Client: How does an antibody grip a helical surface where arginines and lysines lie among acidic side chains and exposed tyrosines? That is the problem posed by my target, an archaeal HEPN domain-containing protein.

The target is: MNERIKRPDTKNALSIVNAAERELNYTLKLPVNEESAFNVIRNIYECFRMLGDARLVSKGINSQDHIEQIKELETIQVKTDRPIKLINALRRIRHNINYYGYIPSKAEAEDAISIAKACFSPILESIREEMK

The starting Fv is: VH: QVQLVESGGGVVQPGRSLRLSCAASGFTFSKDAMHWVRQAPGKGLEWVAVISLKGDKKYSVDSVKGRFTISRDNSKNTLFLQMNSLRAEDTAVYYCAKLSQKGITEATMDVWGQGTTVTVSS VL: QSVLTQPPSVSAAPGQKVTISCSGSSSVIRDNFFSWYQQLPGTAPKLLIYDDDDRLSGIPDRFSGSKSGTSTTLGITGLQTGDEADYYCGTGLGSSPAHVFGGGTKLTVL

Predicted starting complex, target first:
Amino acid sequence: MNERIKRPDTKNALSIVNAAERELNYTLKLPVNEESAFNVIRNIYECFRMLGDARLVSKGINSQDHIEQIKELETIQVKTDRPIKLINALRRIRHNINYYGYIPSKAEAEDAISIAKACFSPILESIREEMK
Amino acid sequence: QVQLVESGGGVVQPGRSLRLSCAASGFTFSKDAMHWVRQAPGKGLEWVAVISLKGDKKYSVDSVKGRFTISRDNSKNTLFLQMNSLRAEDTAVYYCAKLSQKGITEATMDVWGQGTTVTVSS
Amino acid sequence: QSVLTQPPSVSAAPGQKVTISCSGSSSVIRDNFFSWYQQLPGTAPKLLIYDDDDRLSGIPDRFSGSKSGTSTTLGITGLQTGDEADYYCGTGLGSSPAHVFGGGTKLTVL
């Protein structure tokens, strides 16, 4: 990981945040069934990863590590309707898909949607406030 | 109810082969990744290999790579470990284990068989 | 070689509390979810704790898991002679399909 100190890049971070929000809004409109569950979960995970990436970019940190990007969100001090640590469940489901060929159920996609609805906006707004 | 039963262990000379089997019951075998874990006499647990749900992705610890092959037959609810070119250091109890689907944990082995013993000696 | 380090042995009297540590790099401990396994003499390992601190159904509440900094810990209260066993921590690594176990800890109930 290159951790050279760089100038914080607020314009790029805001662009990433806005892209993540647009992608989540689209994803939440998709039909949820056994066929779509895999893509719904992957898309929701990516949206959270992008928020973590944006926060690191806003601090001048260039990370390519998905785990580091997700863990960045856990340091945010904000109230959410479900624990922020549950975003790790999405990362773990993606791991199982990639390595074991796991096929998630509709119920797992519905839970991923619940996590997104509980956690995404509070995290996003917190990140936006940090960049003001 | 959920049960894994290993078989196929025995005493063999170095350089020979054995094929281990693990018969599964009480769960939908084809929906779970499966592991082999071994334990040398008086030693700790060592992960050996894992196989994906459909059997198309296989991974193993470096010390057995090229010698051991994990496989599965989902129509017969059976996991296999083909062990070729056996060495004395492969002497162990071999367990099959099922990957957990519970909660946010994907790396937990929630059901284990009773083990089958492989002894490699001259 | 040793991604996870456990003490080789611990001991305590019946009724007391014991803790068993499982140490690793801060990134390994921070980034992964840990399980604890009990292996009674002559038997297969049995899952006790998953997701760092969740007990498997049927496991008594005197078994607990916790995590901090560079270690994850199994706690056993109200120690009984039947708890005499080897205990292993284990995890999958998030960037790999591999699993790792700690070296195991032998618990003796004196």

Consultant: The structures and binding effects are computed, not measured, and may be mistaken. Numbering runs sequentially along each chain. Binder residues are marked VH or VL, and all others are the target's.

Client: The first round combines VH Glu106→Asp in CDR-H3 with VL Gly92→Gln and VL Gly94→Glu in CDR-L3. The first two originally graze Arg92, the glutamate also Asn96, while VL Gly94 has a backbone hydrogen bond to His95.

Consultant: This is expected to be a stronger binder and becomes the template, the design that further changes build on. VL Gln92 lies against His95 and hydrogen-bonds to Asn96 and Tyr100. VL Glu94 keeps the backbone bond, meets Ile67 and forms a salt bridge with Arg91. These gains plausibly outweigh placing VH Asp106 near the like-charged Glu108, though no single change can take the credit.

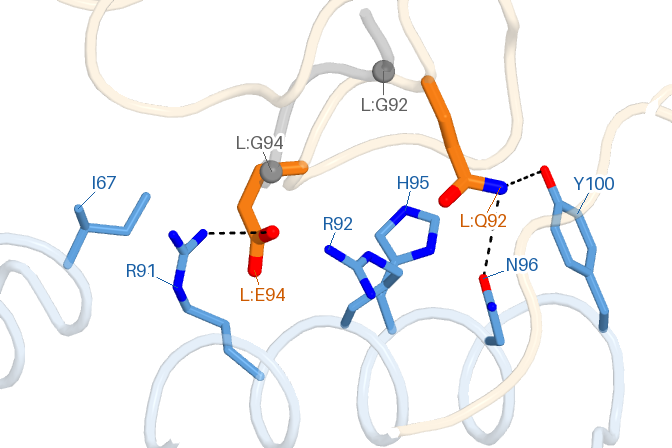
VL Gly94→Glu and VL Gly92→Gln, with old side chains gray, new ones orange, and target residues including Arg91, His95 and Asn96 blue. Here and below, any dashes link polar atoms that lie close in one sampled model; the text goes by what most predictions agree on, which may be fewer bonds.

Client: What about VL Ser96→Val? The serine makes a backbone hydrogen bond to His95.

Consultant: That is expected to hurt. Valine only brushes His95 and Tyr99, and the neighbouring VL Leu93 and VL Pro97 lose backbone bonds too. Its branched side chain may distort the loop.

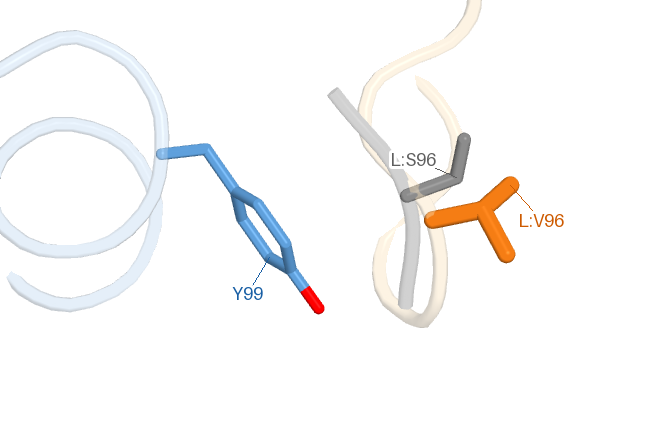
VL Ser96→Val beside target Tyr99.

Client: And VH Thr105→Gln, where threonine rests against Asp111?

Consultant: It is predicted to be harmless but no improvement, so the template stays. A backbone hydrogen bond to Arg92 replaces that contact, apparently an even trade.

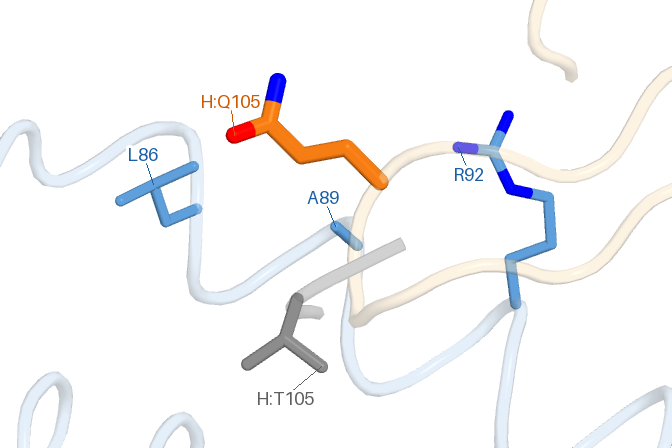
VH Thr105→Gln near target Leu86, Ala89 and Arg92, with the old binder overlaid on the new pose.

Client: Suppose that change joins VH Ile104→Val and VL Glu94→Leu. The isoleucine touches Ala89, Leu90 and Asp111, and the glutamate pairs with Arg91.

Consultant: The combination is predicted to be harmful. VH Val104 trades Leu90 for Ile93, and VH Gln105 hardly reaches Ala89. VL Leu94 still touches Ile67 and Arg91, but loses the salt bridge and the His95 bond, a likely cost.

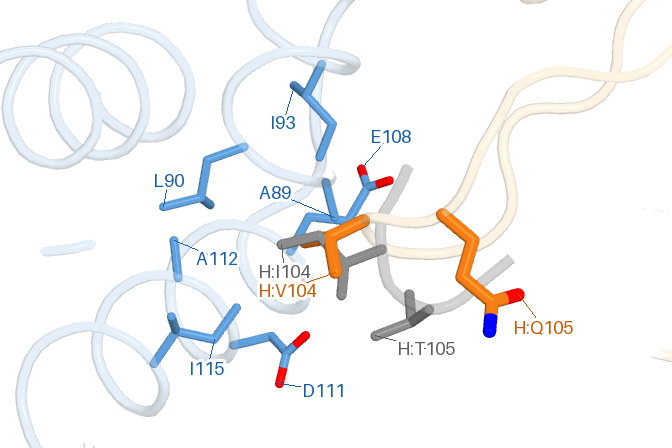
VH Ile104→Val and VH Thr105→Gln near target Ala89, Ile93 and Asp111.

Client: In CDR-H2, VH Ser52 sits against Tyr100. How does VH Ser52→Leu fare?

Consultant: It is predicted to be severely damaging, and no reliable complex emerges. There is probably too little room for leucine beside the ring.

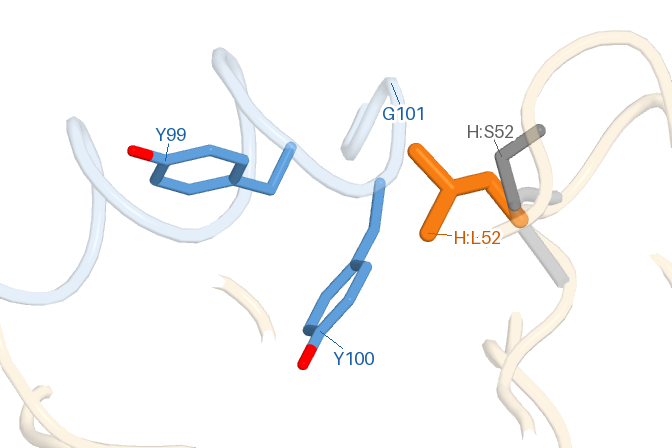
VH Ser52→Leu overlaid on the earlier pose, near target Tyr99, Tyr100 and Gly101.

Client: What does VL Glu94→Ala do alone, given the glutamate's contacts with Ile67, Arg91 and His95?

Consultant: The result is expected to be a weaker binder. Alanine retains only Ile67, and new CDR-H3 contacts apparently fail to compensate, suggesting that the charge pair matters.

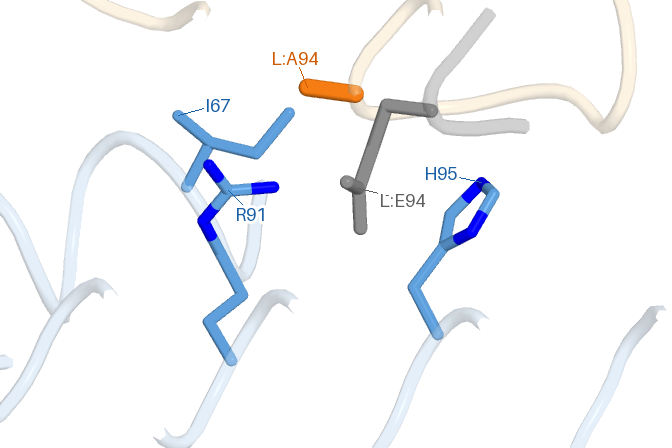
VL Glu94→Ala with target Ile67, Arg91 and His95.

Client: Another round combines VH Leu53→Lys, VL Glu94→Asp and VL Ser96→Asp. The leucine lies along Tyr100, Gly101 and Tyr102, bonding backbone to backbone with Tyr100. Both VL residues bond to His95, and the glutamate also to Arg91.

Consultant: Together they are expected to hurt badly. With no trustworthy pose, the cause is unclear. Putting charge on a hydrophobic contact and shortening the acid's reach are both possibilities.

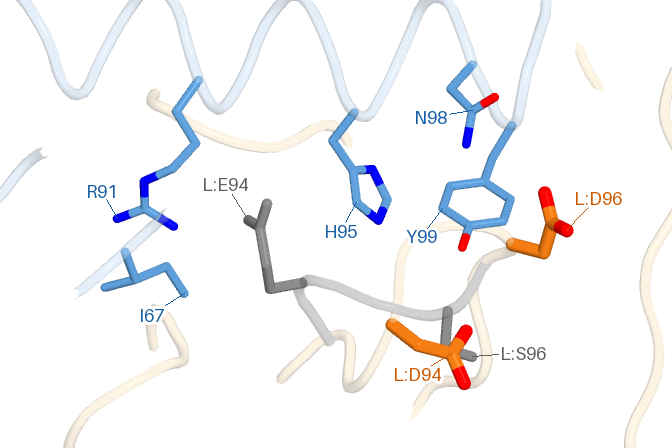
VL Glu94→Asp and VL Ser96→Asp overlaid on the earlier pose, near target Arg91, His95 and Tyr99.

Client: How about VH Ser52→Val, VH Ile104→Phe and VL Pro97→Ile? The serine meets Tyr100 and the isoleucine the Ala89 patch. The proline touches Tyr99 and has a backbone bond to Tyr100.

Consultant: This is expected to be a far weaker binder, with no dependable placement. All three add bulk, so crowding is plausible, but their effects cannot be separated.

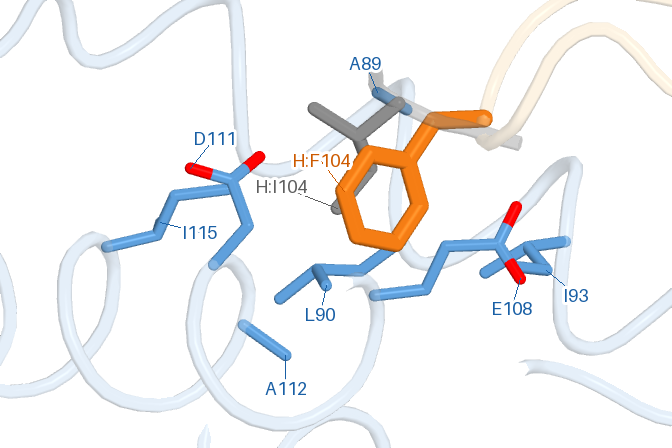
VH Ile104→Phe near target Ala89, Leu90, Asp111 and Ile115.

Client: And changing only that proline, as VL Pro97→Phe?

Consultant: That is predicted to be very harmful, again leaving the pose uncertain. Proline's compact, rigid ring probably shapes CDR-L3 to fit the tyrosines.

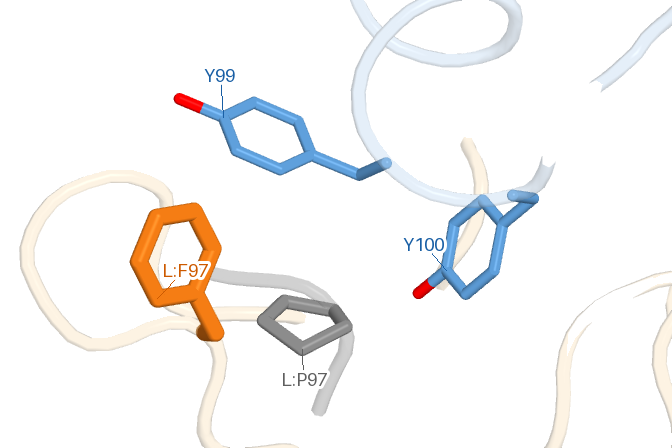
VL Pro97→Phe beside target Tyr99 and Tyr100.

Client: What of VH Ile104→Val by itself, at the contact with Ala89, Leu90 and Asp111?

Consultant: It is predicted to be advantageous and enters the template. The smaller side chain now touches Leu86, while CDR-L1 contacts rearrange. Trimming may let the loop settle better, though the contacts offer no clear explanation. The earlier setback involving this valine probably came from the accompanying changes.

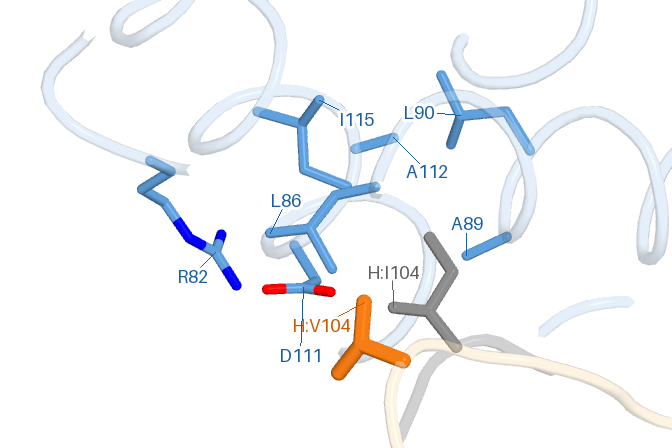
VH Ile104→Val near target Leu86, Ala89 and Asp111.

Client: Next is VL Leu93→Asp, where leucine has a backbone hydrogen bond to His95.

Consultant: This is expected to help, and it too is carried forward. The bond persists, VH Val104 gains Ala89 and Ile115, and VL Phe33 gains Glu74. Aspartate makes no new contact itself, so the benefit may be indirect, perhaps through loop shape or attraction to the site's basic residues.

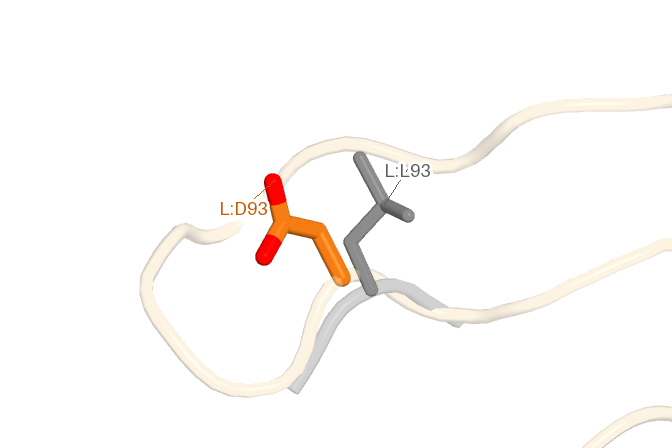
VL Leu93→Asp, with no target residue close enough to draw.

Client: VH Leu53 now lies against Tyr100 and Tyr102, still with its backbone bond. What happens with VH Leu53→Gln?

Consultant: It is predicted to be highly damaging. Glutamine reaches both tyrosines, but the backbone bond disappears. A polar amide probably suits these rings less well than leucine does.

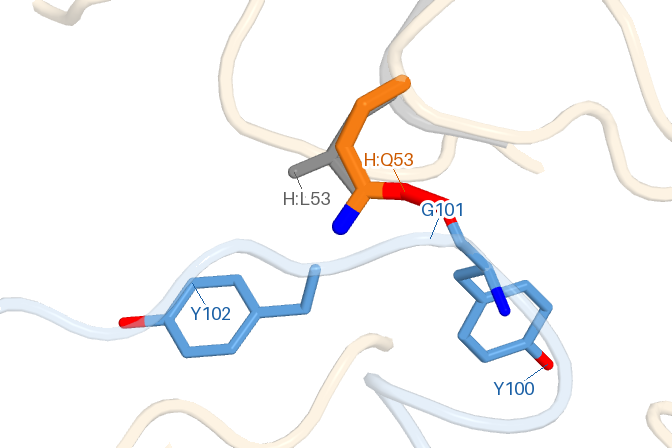
VH Leu53→Gln with target Tyr100, Gly101 and Tyr102.

Client: Consider VH Gln101→Ile, VH Gly103→Trp and VL Glu94→Asn. The glutamine skims Arg92 and Asn96, the glycine skims Ala89, and the glutamate engages Ile67 and Arg91.

Consultant: The set is expected to hurt. VH Ile101 meets Arg92, and VH Trp103 nestles among Ile41, Leu90 and Ile93 while hydrogen-bonding to Asp111. VL Asn94, however, has no salt bridge, and the added packing may not repay that loss.

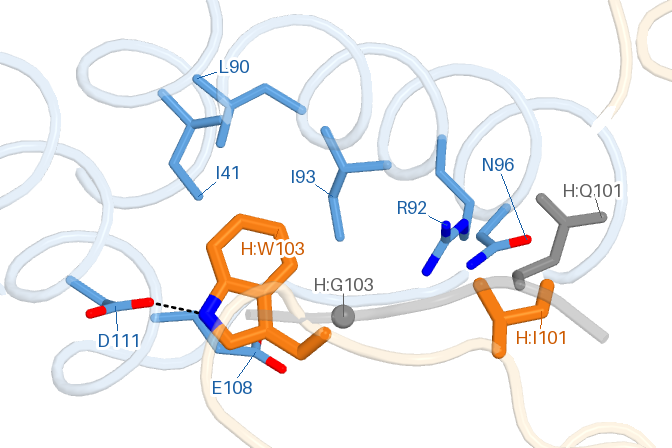
VH Gly103→Trp and VH Gln101→Ile near target Ile41, Arg92, Ile93 and Asp111.

Client: VL Ser95 has a backbone bond to Tyr99. How does VL Ser95→Pro do?

Consultant: A much weaker binder is expected. The bond survives, but the pose moves and contacts with Ile115 and Lys71 are lost elsewhere. Proline may force an unsuitable turn here.

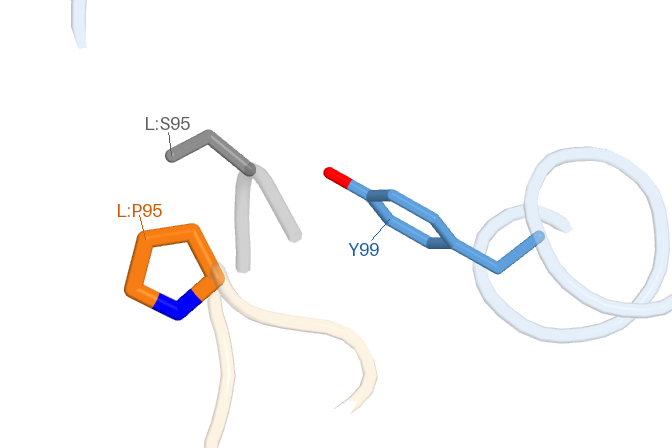
VL Ser95→Pro beside target Tyr99.

Client: Take VL Phe33→Leu, VL Asp51→Lys and VL Ser96→Ile together. The CDR-L1 phenylalanine spans Ile67, Ile70, Lys71, Glu74, Asn88 and Arg91. The CDR-L2 aspartate pairs with Arg91 and Arg92, and the serine bonds to His95.

Consultant: This round is predicted to be very damaging and yields no credible pose. Lysine facing arginines could be repelled, though losing the aromatic ring or branching the CDR-L3 side chain could also contribute.

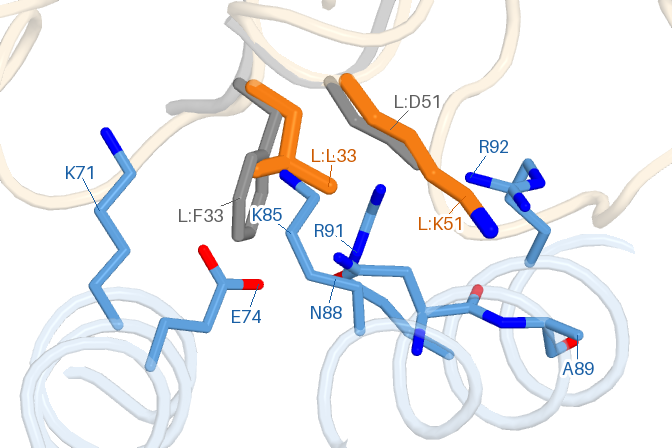
VL Phe33→Leu and VL Asp51→Lys overlaid on the earlier pose, near target Lys71, Asn88, Arg91 and Arg92.

Client: What about VL Glu94→Ile, at the contact with Ile67 and Arg91?

Consultant: It is expected to hurt greatly. Isoleucine touches both, but the salt bridge goes and the binder repositions. Hydrophobic contact seems a poor substitute for the charge.

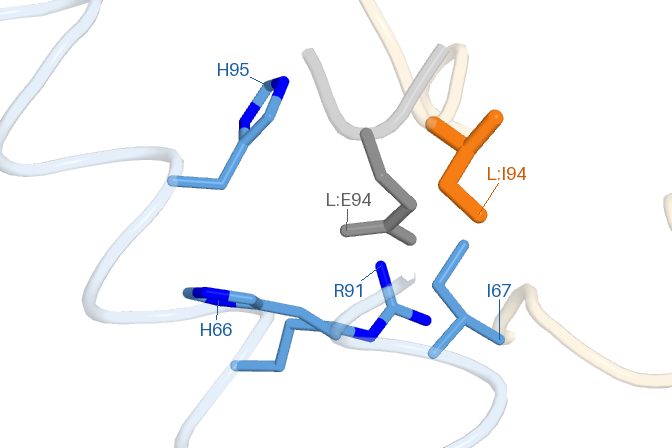
VL Glu94→Ile near target Ile67, Arg91 and His95.

Client: And VH Leu53→Thr, replacing the leucine against Tyr100 and Tyr102?

Consultant: That is predicted to be strongly harmful. Threonine keeps the backbone bond and adds a hydrogen bond to Gly101, yet loses Tyr102. Taken with the glutamine result, this suggests that both leucine's reach and its nonpolar character matter.

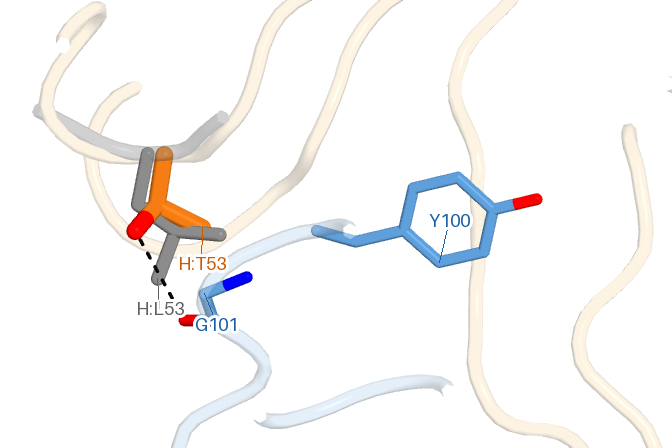
VH Leu53→Thr near target Tyr100 and Gly101, with the old binder overlaid on the new pose.

Client: Which design comes out best overall?

Consultant: The one carrying VH Ile104→Val, VH Glu106→Asp, VL Gly92→Gln, VL Leu93→Asp and VL Gly94→Glu. It is expected to be a far stronger binder than the start, and its interface is modelled with confidence.

Its sequence is: VH: QVQLVESGGGVVQPGRSLRLSCAASGFTFSKDAMHWVRQAPGKGLEWVAVISLKGDKKYSVDSVKGRFTISRDNSKNTLFLQMNSLRAEDTAVYYCAKLSQKGVTDATMDVWGQGTTVTVSS VL: QSVLTQPPSVSAAPGQKVTISCSGSSSVIRDNFFSWYQQLPGTAPKLLIYDDDDRLSGIPDRFSGSKSGTSTTLGITGLQTGDEADYYCGTQDESSPAHVFGGGTKLTVL

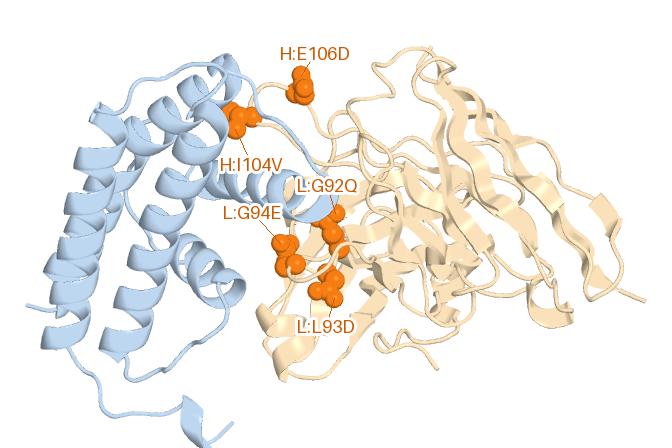
The final complex, with the target pale blue, the binder pale orange and the changed side chains as orange spheres.

Client: So what does this target want from a binder?

Consultant: The predictions favor acids facing its basic residues, most clearly VL Glu94 at Arg91. VL Asp51 also pairs with Arg91 and Arg92, near the broad aromatic contact of VL Phe33, though neither is changed alone. Around Tyr100 and Tyr102, they favor a small VH Ser52 and a hydrophobic VH Leu53, and near Ala89 and Ile115 a compact VH Val104.

Along His95, Tyr99 and Tyr100, they favor a CDR-L3 that preserves its backbone hydrogen bonds, with VL Asp93, VL Ser95, VL Ser96 and VL Pro97. They argue against neutral replacements for VL Glu94, polar ones for VH Leu53, proline at VL 95, and extra bulk at VH 52, VL 96 or VL 97.